# Side-chain recognition between a minibinder and Hsp90

A phenylalanine at the end of a helix marks this site on the heat-shock protein Hsp90 from Bacillota. The site also includes a cluster of acidic residues and two cysteine-bearing loops.

Target sequence: MDKKAILEEVKKLIAAGSVCPEAKKAGEDYLASIGTAEEKKAAEALIKELKEDVTSIDGLIAFASSPDGEKAFGKDTAEAVRKQAEEAKAKGEKICICEACRAAAVLLENQDLLLKL

Starting 72-residue minibinder: SETIKELLEKFIELAKEKFKGNEELIEEFLKVVRRLGKTGLSRKTIHRYLGAYFAILYRKHKEEEEKKKELQ

This is the structural model for those sequences.
């Protein structure tokens, strides 16, 4: 994967309907920083934000199993969410599969390129 | 910054778009939207869990679409 592909993934992240405003701004700031002295710092900020935003499968299971999760989802829905997340974990899934999470996962897998560039 | 109301409205519209034609999944998701909107959880926490649940339901939607193709 090269810098052109990285930039396209950042654009996908920004355009994802599920992206949080903090991740969107960090991606926009990174794109605006390219070619400047601030590029590496903006890449580091983007990586940090994506690590905070991506929900792990274990994190989802823990929440759906908690009293807060039961209140949030309702008893029946929390059980369904937990079971479905446990099935995904058994299949080896580690990060949720929403559009923003997919783009974030690609960027995190290639963070060395973001930092070098 | 984004309010909780704006976050919830964004997810409602996304569900209507991505689950078009699957009213059961839309309603299932909307139940969670309504409940999360009444919690004391932060906007960012609500976003994370709505995103996770959306992805689960989107996978179910895609699986149901694939099953329809096999029957055609």

Every structure and outcome described here is computed rather than measured. Each variant is compared with the template, the best design so far, and only a variant that ranks better passes its substitutions on. Substituted residues always belong to the binder.

1. Lys18 to Ser with Ile56 to Ser ranks about the same as the starting template. Position 18, in the first helix, loses its salt bridge to target Glu99. In the third helix, Ser56 still meets target Gln84 and adds a backbone hydrogen bond, which may offset the loss.

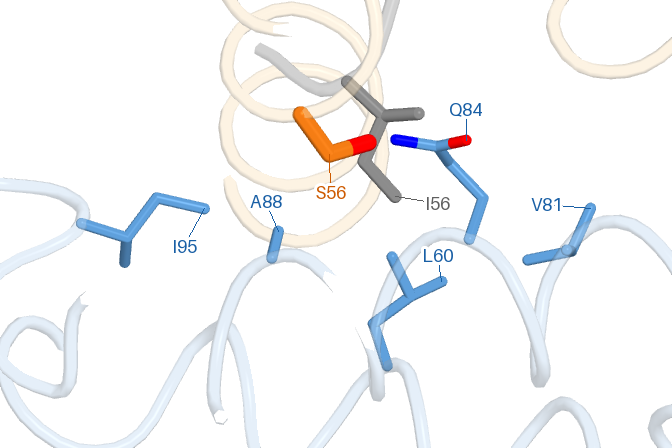
Ile56 to Ser near target Val81 and Gln84, with the old side chain gray, the new one orange and target residues blue. Only one of the repeated predictions is pictured each time, with dashes for its possible hydrogen bonds; the description keeps to bonds found in a majority of the models.

2. Tyr49 to Trp with Gly51 to Val, both in the third helix, leaves predicted binding essentially unchanged. The larger ring keeps target Leu60 and Phe63 and also reaches Thr55, Gly59 and Phe73, while Val51 finds no steady partner. Broader contact brings this pair no net gain.

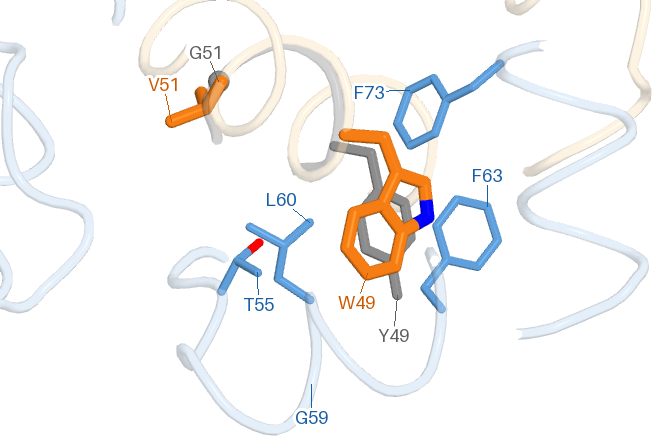
Tyr49 to Trp and Gly51 to Val, with target Leu60, Phe63 and Phe73.

3. Phe11 to Leu with Lys44 to Leu ranks worse, and the complex cannot be modelled reliably. In the template, Phe11 rests against target Ser18, and Lys44 forms salt bridges with target Glu49, Glu52 and Asp53. Removing that positive charge is a plausible cause, though not isolated.

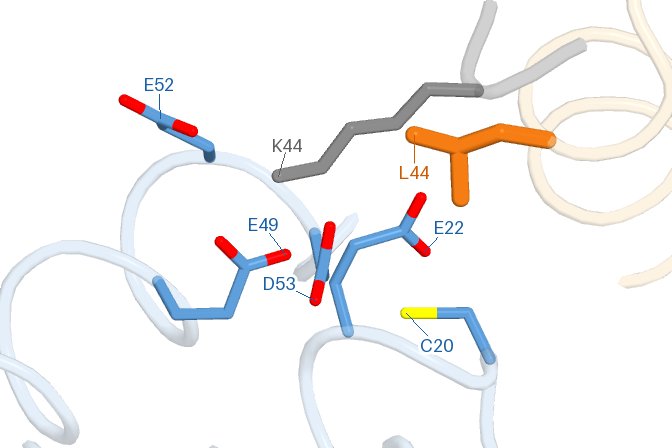
Lys44 to Leu beside target Glu49, Glu52 and Asp53.

4. Leu41 to Phe with Ala55 to Ser ranks better and becomes the template. In the binder's loop, Leu41 only grazes target Phe63, whereas the ring lies against target Asp68, Lys71 and Ala72. Ser55 trades simple contact with target Ile97 for a hydrogen bond to its backbone and touches neighbouring Cys96. Either substitution could supply the gain.

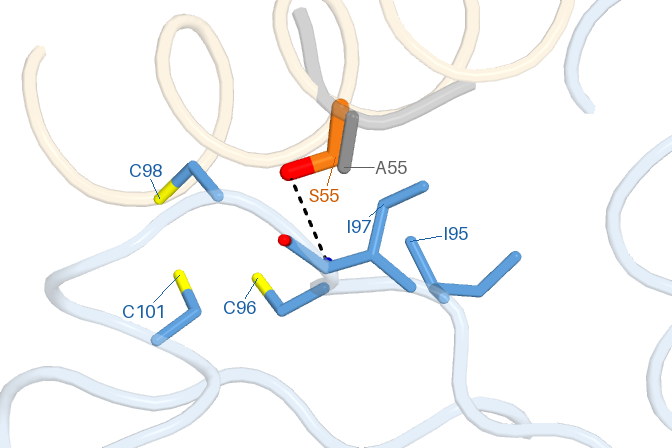
Ala55 to Ser beside target Ile95, Cys96, Ile97 and Cys98.

5. Arg48 to Thr weakens the modelled interaction. From the third helix, arginine hydrogen-bonds to the backbone of target Glu52 and leans on target Thr55. Threonine seems too short for this role and merely brushes Thr55.

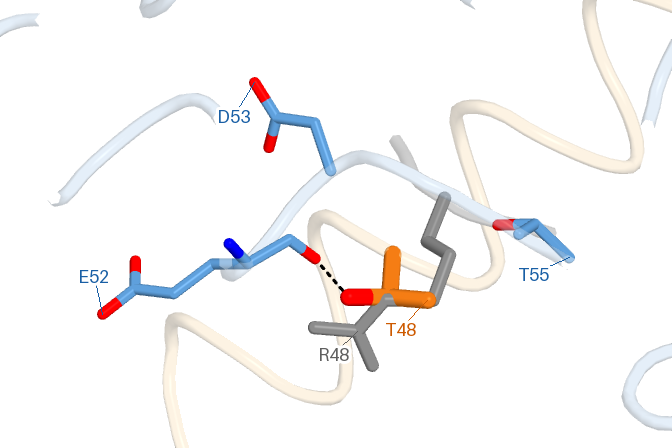
Arg48 to Thr near target Glu52, Asp53 and Thr55.

6. With Leu14 to Pro, predicted binding is weaker. The contact with target Ser18 disappears. Proline also lacks the amide hydrogen needed within a helix, so it may distort the binder's first helix.

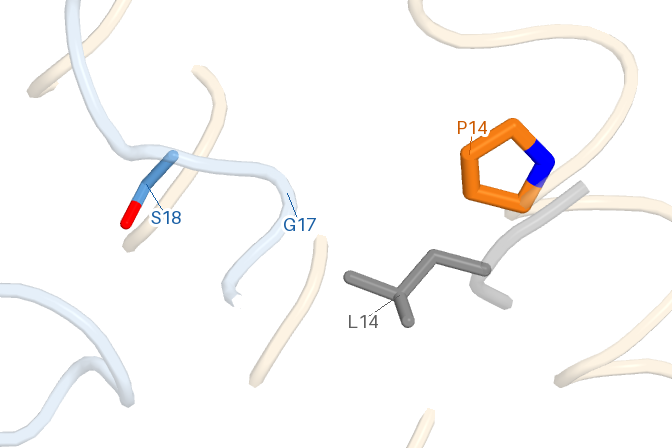
Leu14 to Pro opposite target Gly17 and Ser18.

7. Lys44 to Thr with His47 to Arg ranks worse. Thr44 disengages, and Arg47 takes over the salt bridges to the target's acidic cluster. However, histidine's hydrogen bond to the target Ser18 backbone and its contact with Cys20 are lost, and the binder shifts. Relocating the charge apparently cannot replace both original residues.

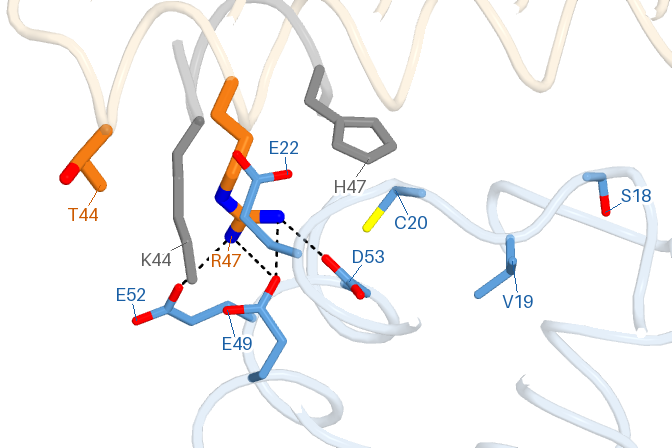
Lys44 to Thr and His47 to Arg, with target Ser18, Cys20, Glu49, Glu52 and Asp53.

8. Tyr58 to Trp strengthens predicted binding and is carried forward. Both rings, late in the third helix, lie against target Ile97, and binder Arg35 gains contact with target Ala72. Tryptophan may cover the nonpolar isoleucine better, but the contacts do not settle this.

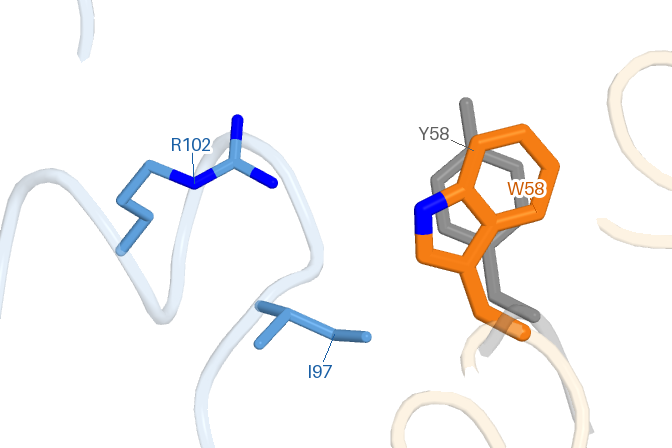
Tyr58 to Trp near target Ile97 and Arg102.

9. Glu2 to Met with Phe41 to Leu ranks far worse. Position 2 touches target Pro21 either way, while Leu41 keeps target Phe63 but loses Asp68 and Lys71. The missing ring is the likelier cause, although methionine may contribute.

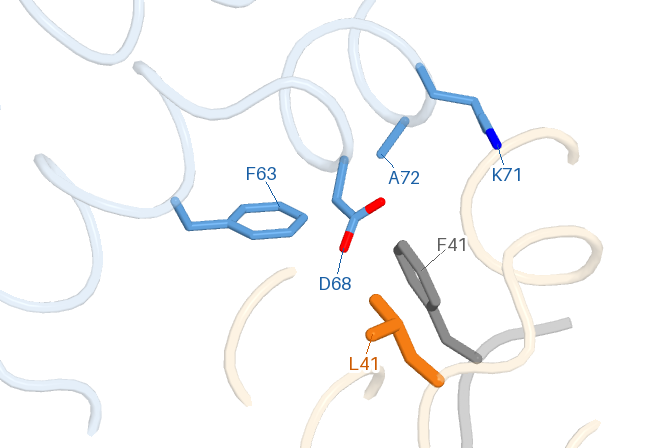
Phe41 to Leu among target Phe63, Asp68, Lys71 and Ala72.

10. Phe41 to Tyr, Tyr49 to Ile, Trp58 to Ile and Lys62 to His together rank better, and all enter the template. Tyr41 hydrogen-bonds to the backbone of target Asp68. Ile49 keeps target Phe63 and exchanges Thr55 and Leu60 for Ala72 and Phe73, a nonpolar setting suited to its branched side chain. Ile58 still meets target Ile97, and position 62 remains without a steady partner. This variant alone cannot apportion the credit.

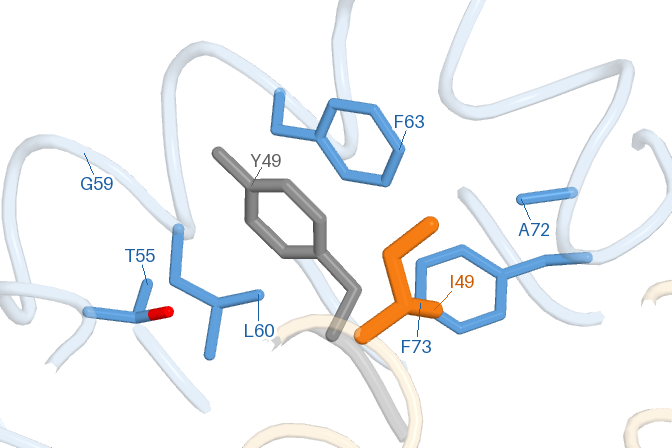
Tyr49 to Ile among target Leu60, Phe63, Ala72 and Phe73.

11. On returning Ile49 to Tyr, the modelled interaction gets weaker. Tyrosine regains target Leu60 but gives up Ala72 and Phe73. This single reversal supports isoleucine here, probably because it fits that side of the hydrophobic patch.

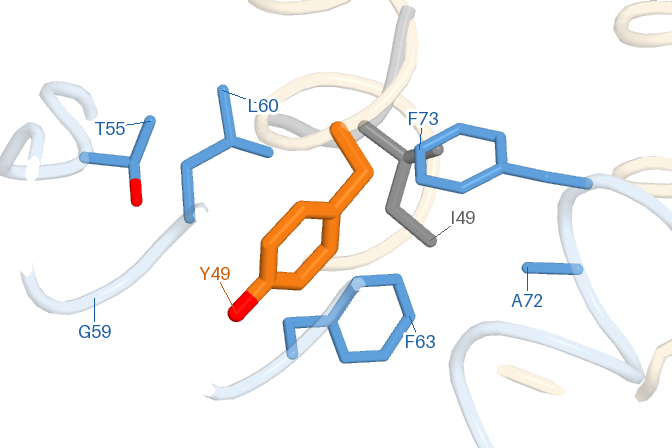
Ile49 to Tyr with target Leu60, Phe63, Ala72 and Phe73.

12. Ile58 to Tyr makes predicted binding far weaker. Steady contact with target Ile97 is lost. Tyrosine does reach that residue in an earlier template, so its fit seems to depend on the surrounding binder sequence.

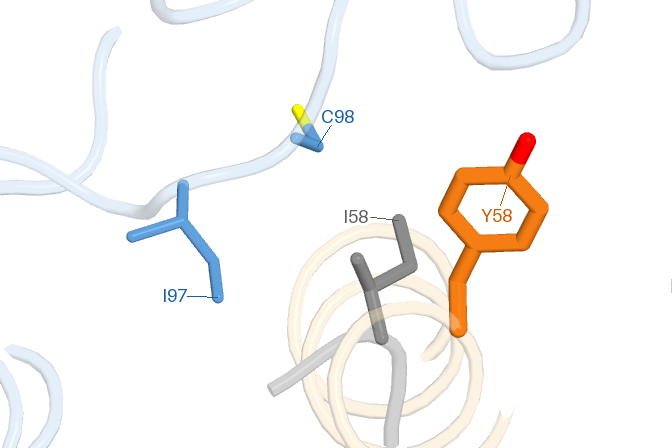
Ile58 to Tyr beside target Ile97 and Cys98.

13. Arg43 to Lys, Ile56 to Thr and Glu63 to His, all in the third helix, rank far worse and yield no dependable bound arrangement. In the template, Arg43 pairs with target Glu22, and Ile56 touches target Leu60, Gln84 and Ala85. Binder Glu63 pairs with target Lys91, despite lying near the like-charged Glu87. Disturbing any of these could be responsible.

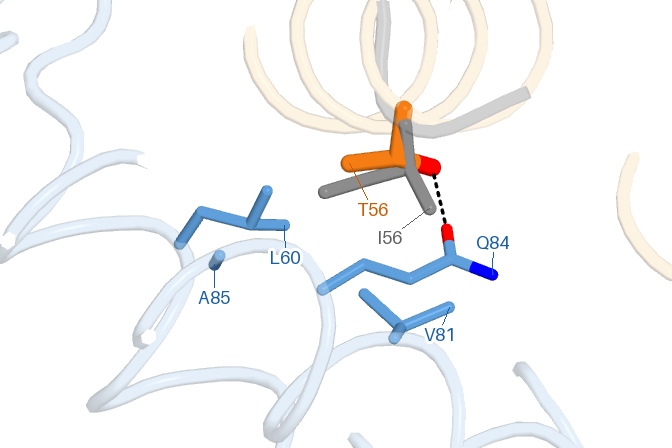
Ile56 to Thr near target Leu60, Val81, Gln84 and Ala85.

14. With Thr39 to Asp, in the second helix, the modelled interaction gets far weaker. Aspartate still touches target Lys71 but loses the backbone hydrogen bond and forms no salt bridge. A carboxylate may be poorly tolerated near the end of this target helix, where carbonyl oxygens are exposed.

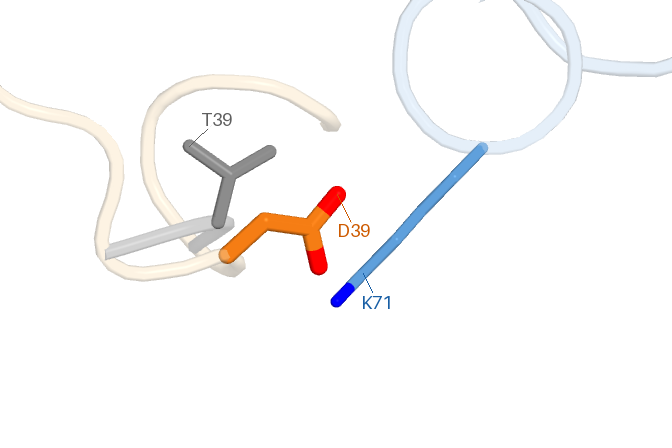
Thr39 to Asp beside target Lys71.

15. Arg35 to Lys, also in the second helix, ranks far worse. Lysine preserves the charge and the contact with target Phe73, but not the hydrogen bonds to the backbone of target Glu70 and Lys71. Arginine's forked guanidinium group probably spans those carbonyls as a single amine cannot.

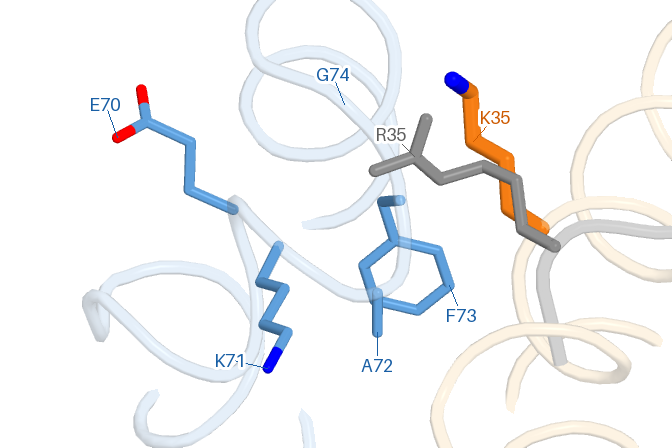
Arg35 to Lys near target Glu70, Lys71 and Phe73.

16. For Leu14 to Ile with Tyr41 to His, predicted binding is far weaker. Ile14 retains target Gly17 and Ser18. His41 touches target Asp68 but loses the hydrogen bond to it and the contact with Lys71. This points to the smaller ring, without excluding an effect of isoleucine.

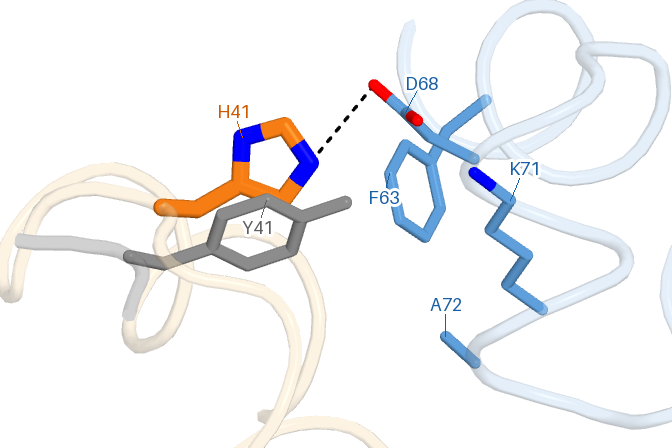
Tyr41 to His among target Phe63, Asp68, Lys71 and Ala72.

17. Lys31 to Arg, Tyr41 to Phe and Gly51 to Ser together rank better and are kept. Phe41 gives up the hydrogen bond but lies against target Asp68, Lys71 and Ala72. Position 31 has no steady target contact before or after, and position 51 still only skims target Cys98. The ring's fit may explain the gain, as may helix stabilization from replacing glycine.

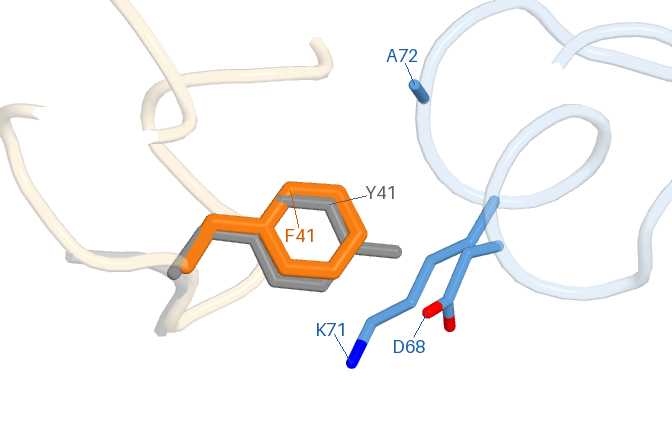
Tyr41 to Phe against target Asp68, Lys71 and Ala72.

Variant 17 is the best overall, ranking far better than the start with a confidently predicted interface. It carries Lys31 to Arg, Leu41 to Phe, Tyr49 to Ile, Gly51 to Ser, Ala55 to Ser, Tyr58 to Ile and Lys62 to His.

Final sequence: SETIKELLEKFIELAKEKFKGNEELIEEFLRVVRRLGKTGFSRKTIHRILSAYFSILIRKHHEEEEKKKELQ

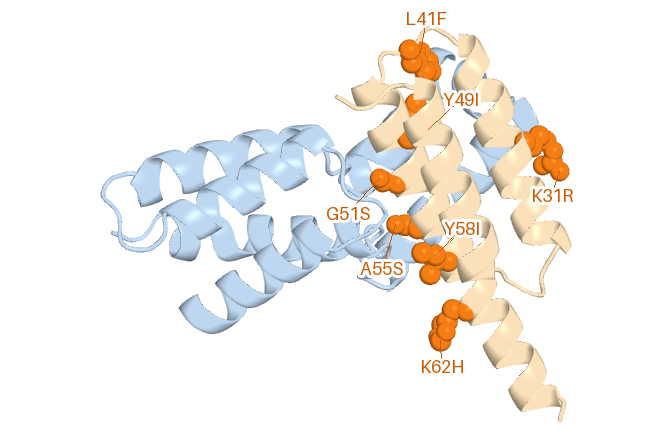
The final complex, with the target pale blue, the binder pale orange and side chains that differ from the start as orange spheres.

Around the target helix ending at Phe73, the predictions favor a binder with Arg35 and Thr39 for hydrogen bonds, a phenyl ring at 41 and a branched hydrophobe at 49. Toward the target's acidic cluster and Ser18 loop, they favor a positive charge at binder position 44, histidine at 47 and a long arginine at 48. Along the target's Ile97 loop, the preferred design offers nonpolar Ile58 and hydrogen-bonding Ser55, although serine's contribution is never isolated.

The predictions argue against proline at binder position 14, lysine at 35, aspartate at 39, threonine at 48 and, in the later template, tyrosine at 49 or 58. Leucine or histidine at 41 and neutral residues at 44 also appear in poorer variants. Overall, they favor side chains that fit the nonpolar patches and reach the target's exposed backbone, which neither bulk nor charge alone ensures.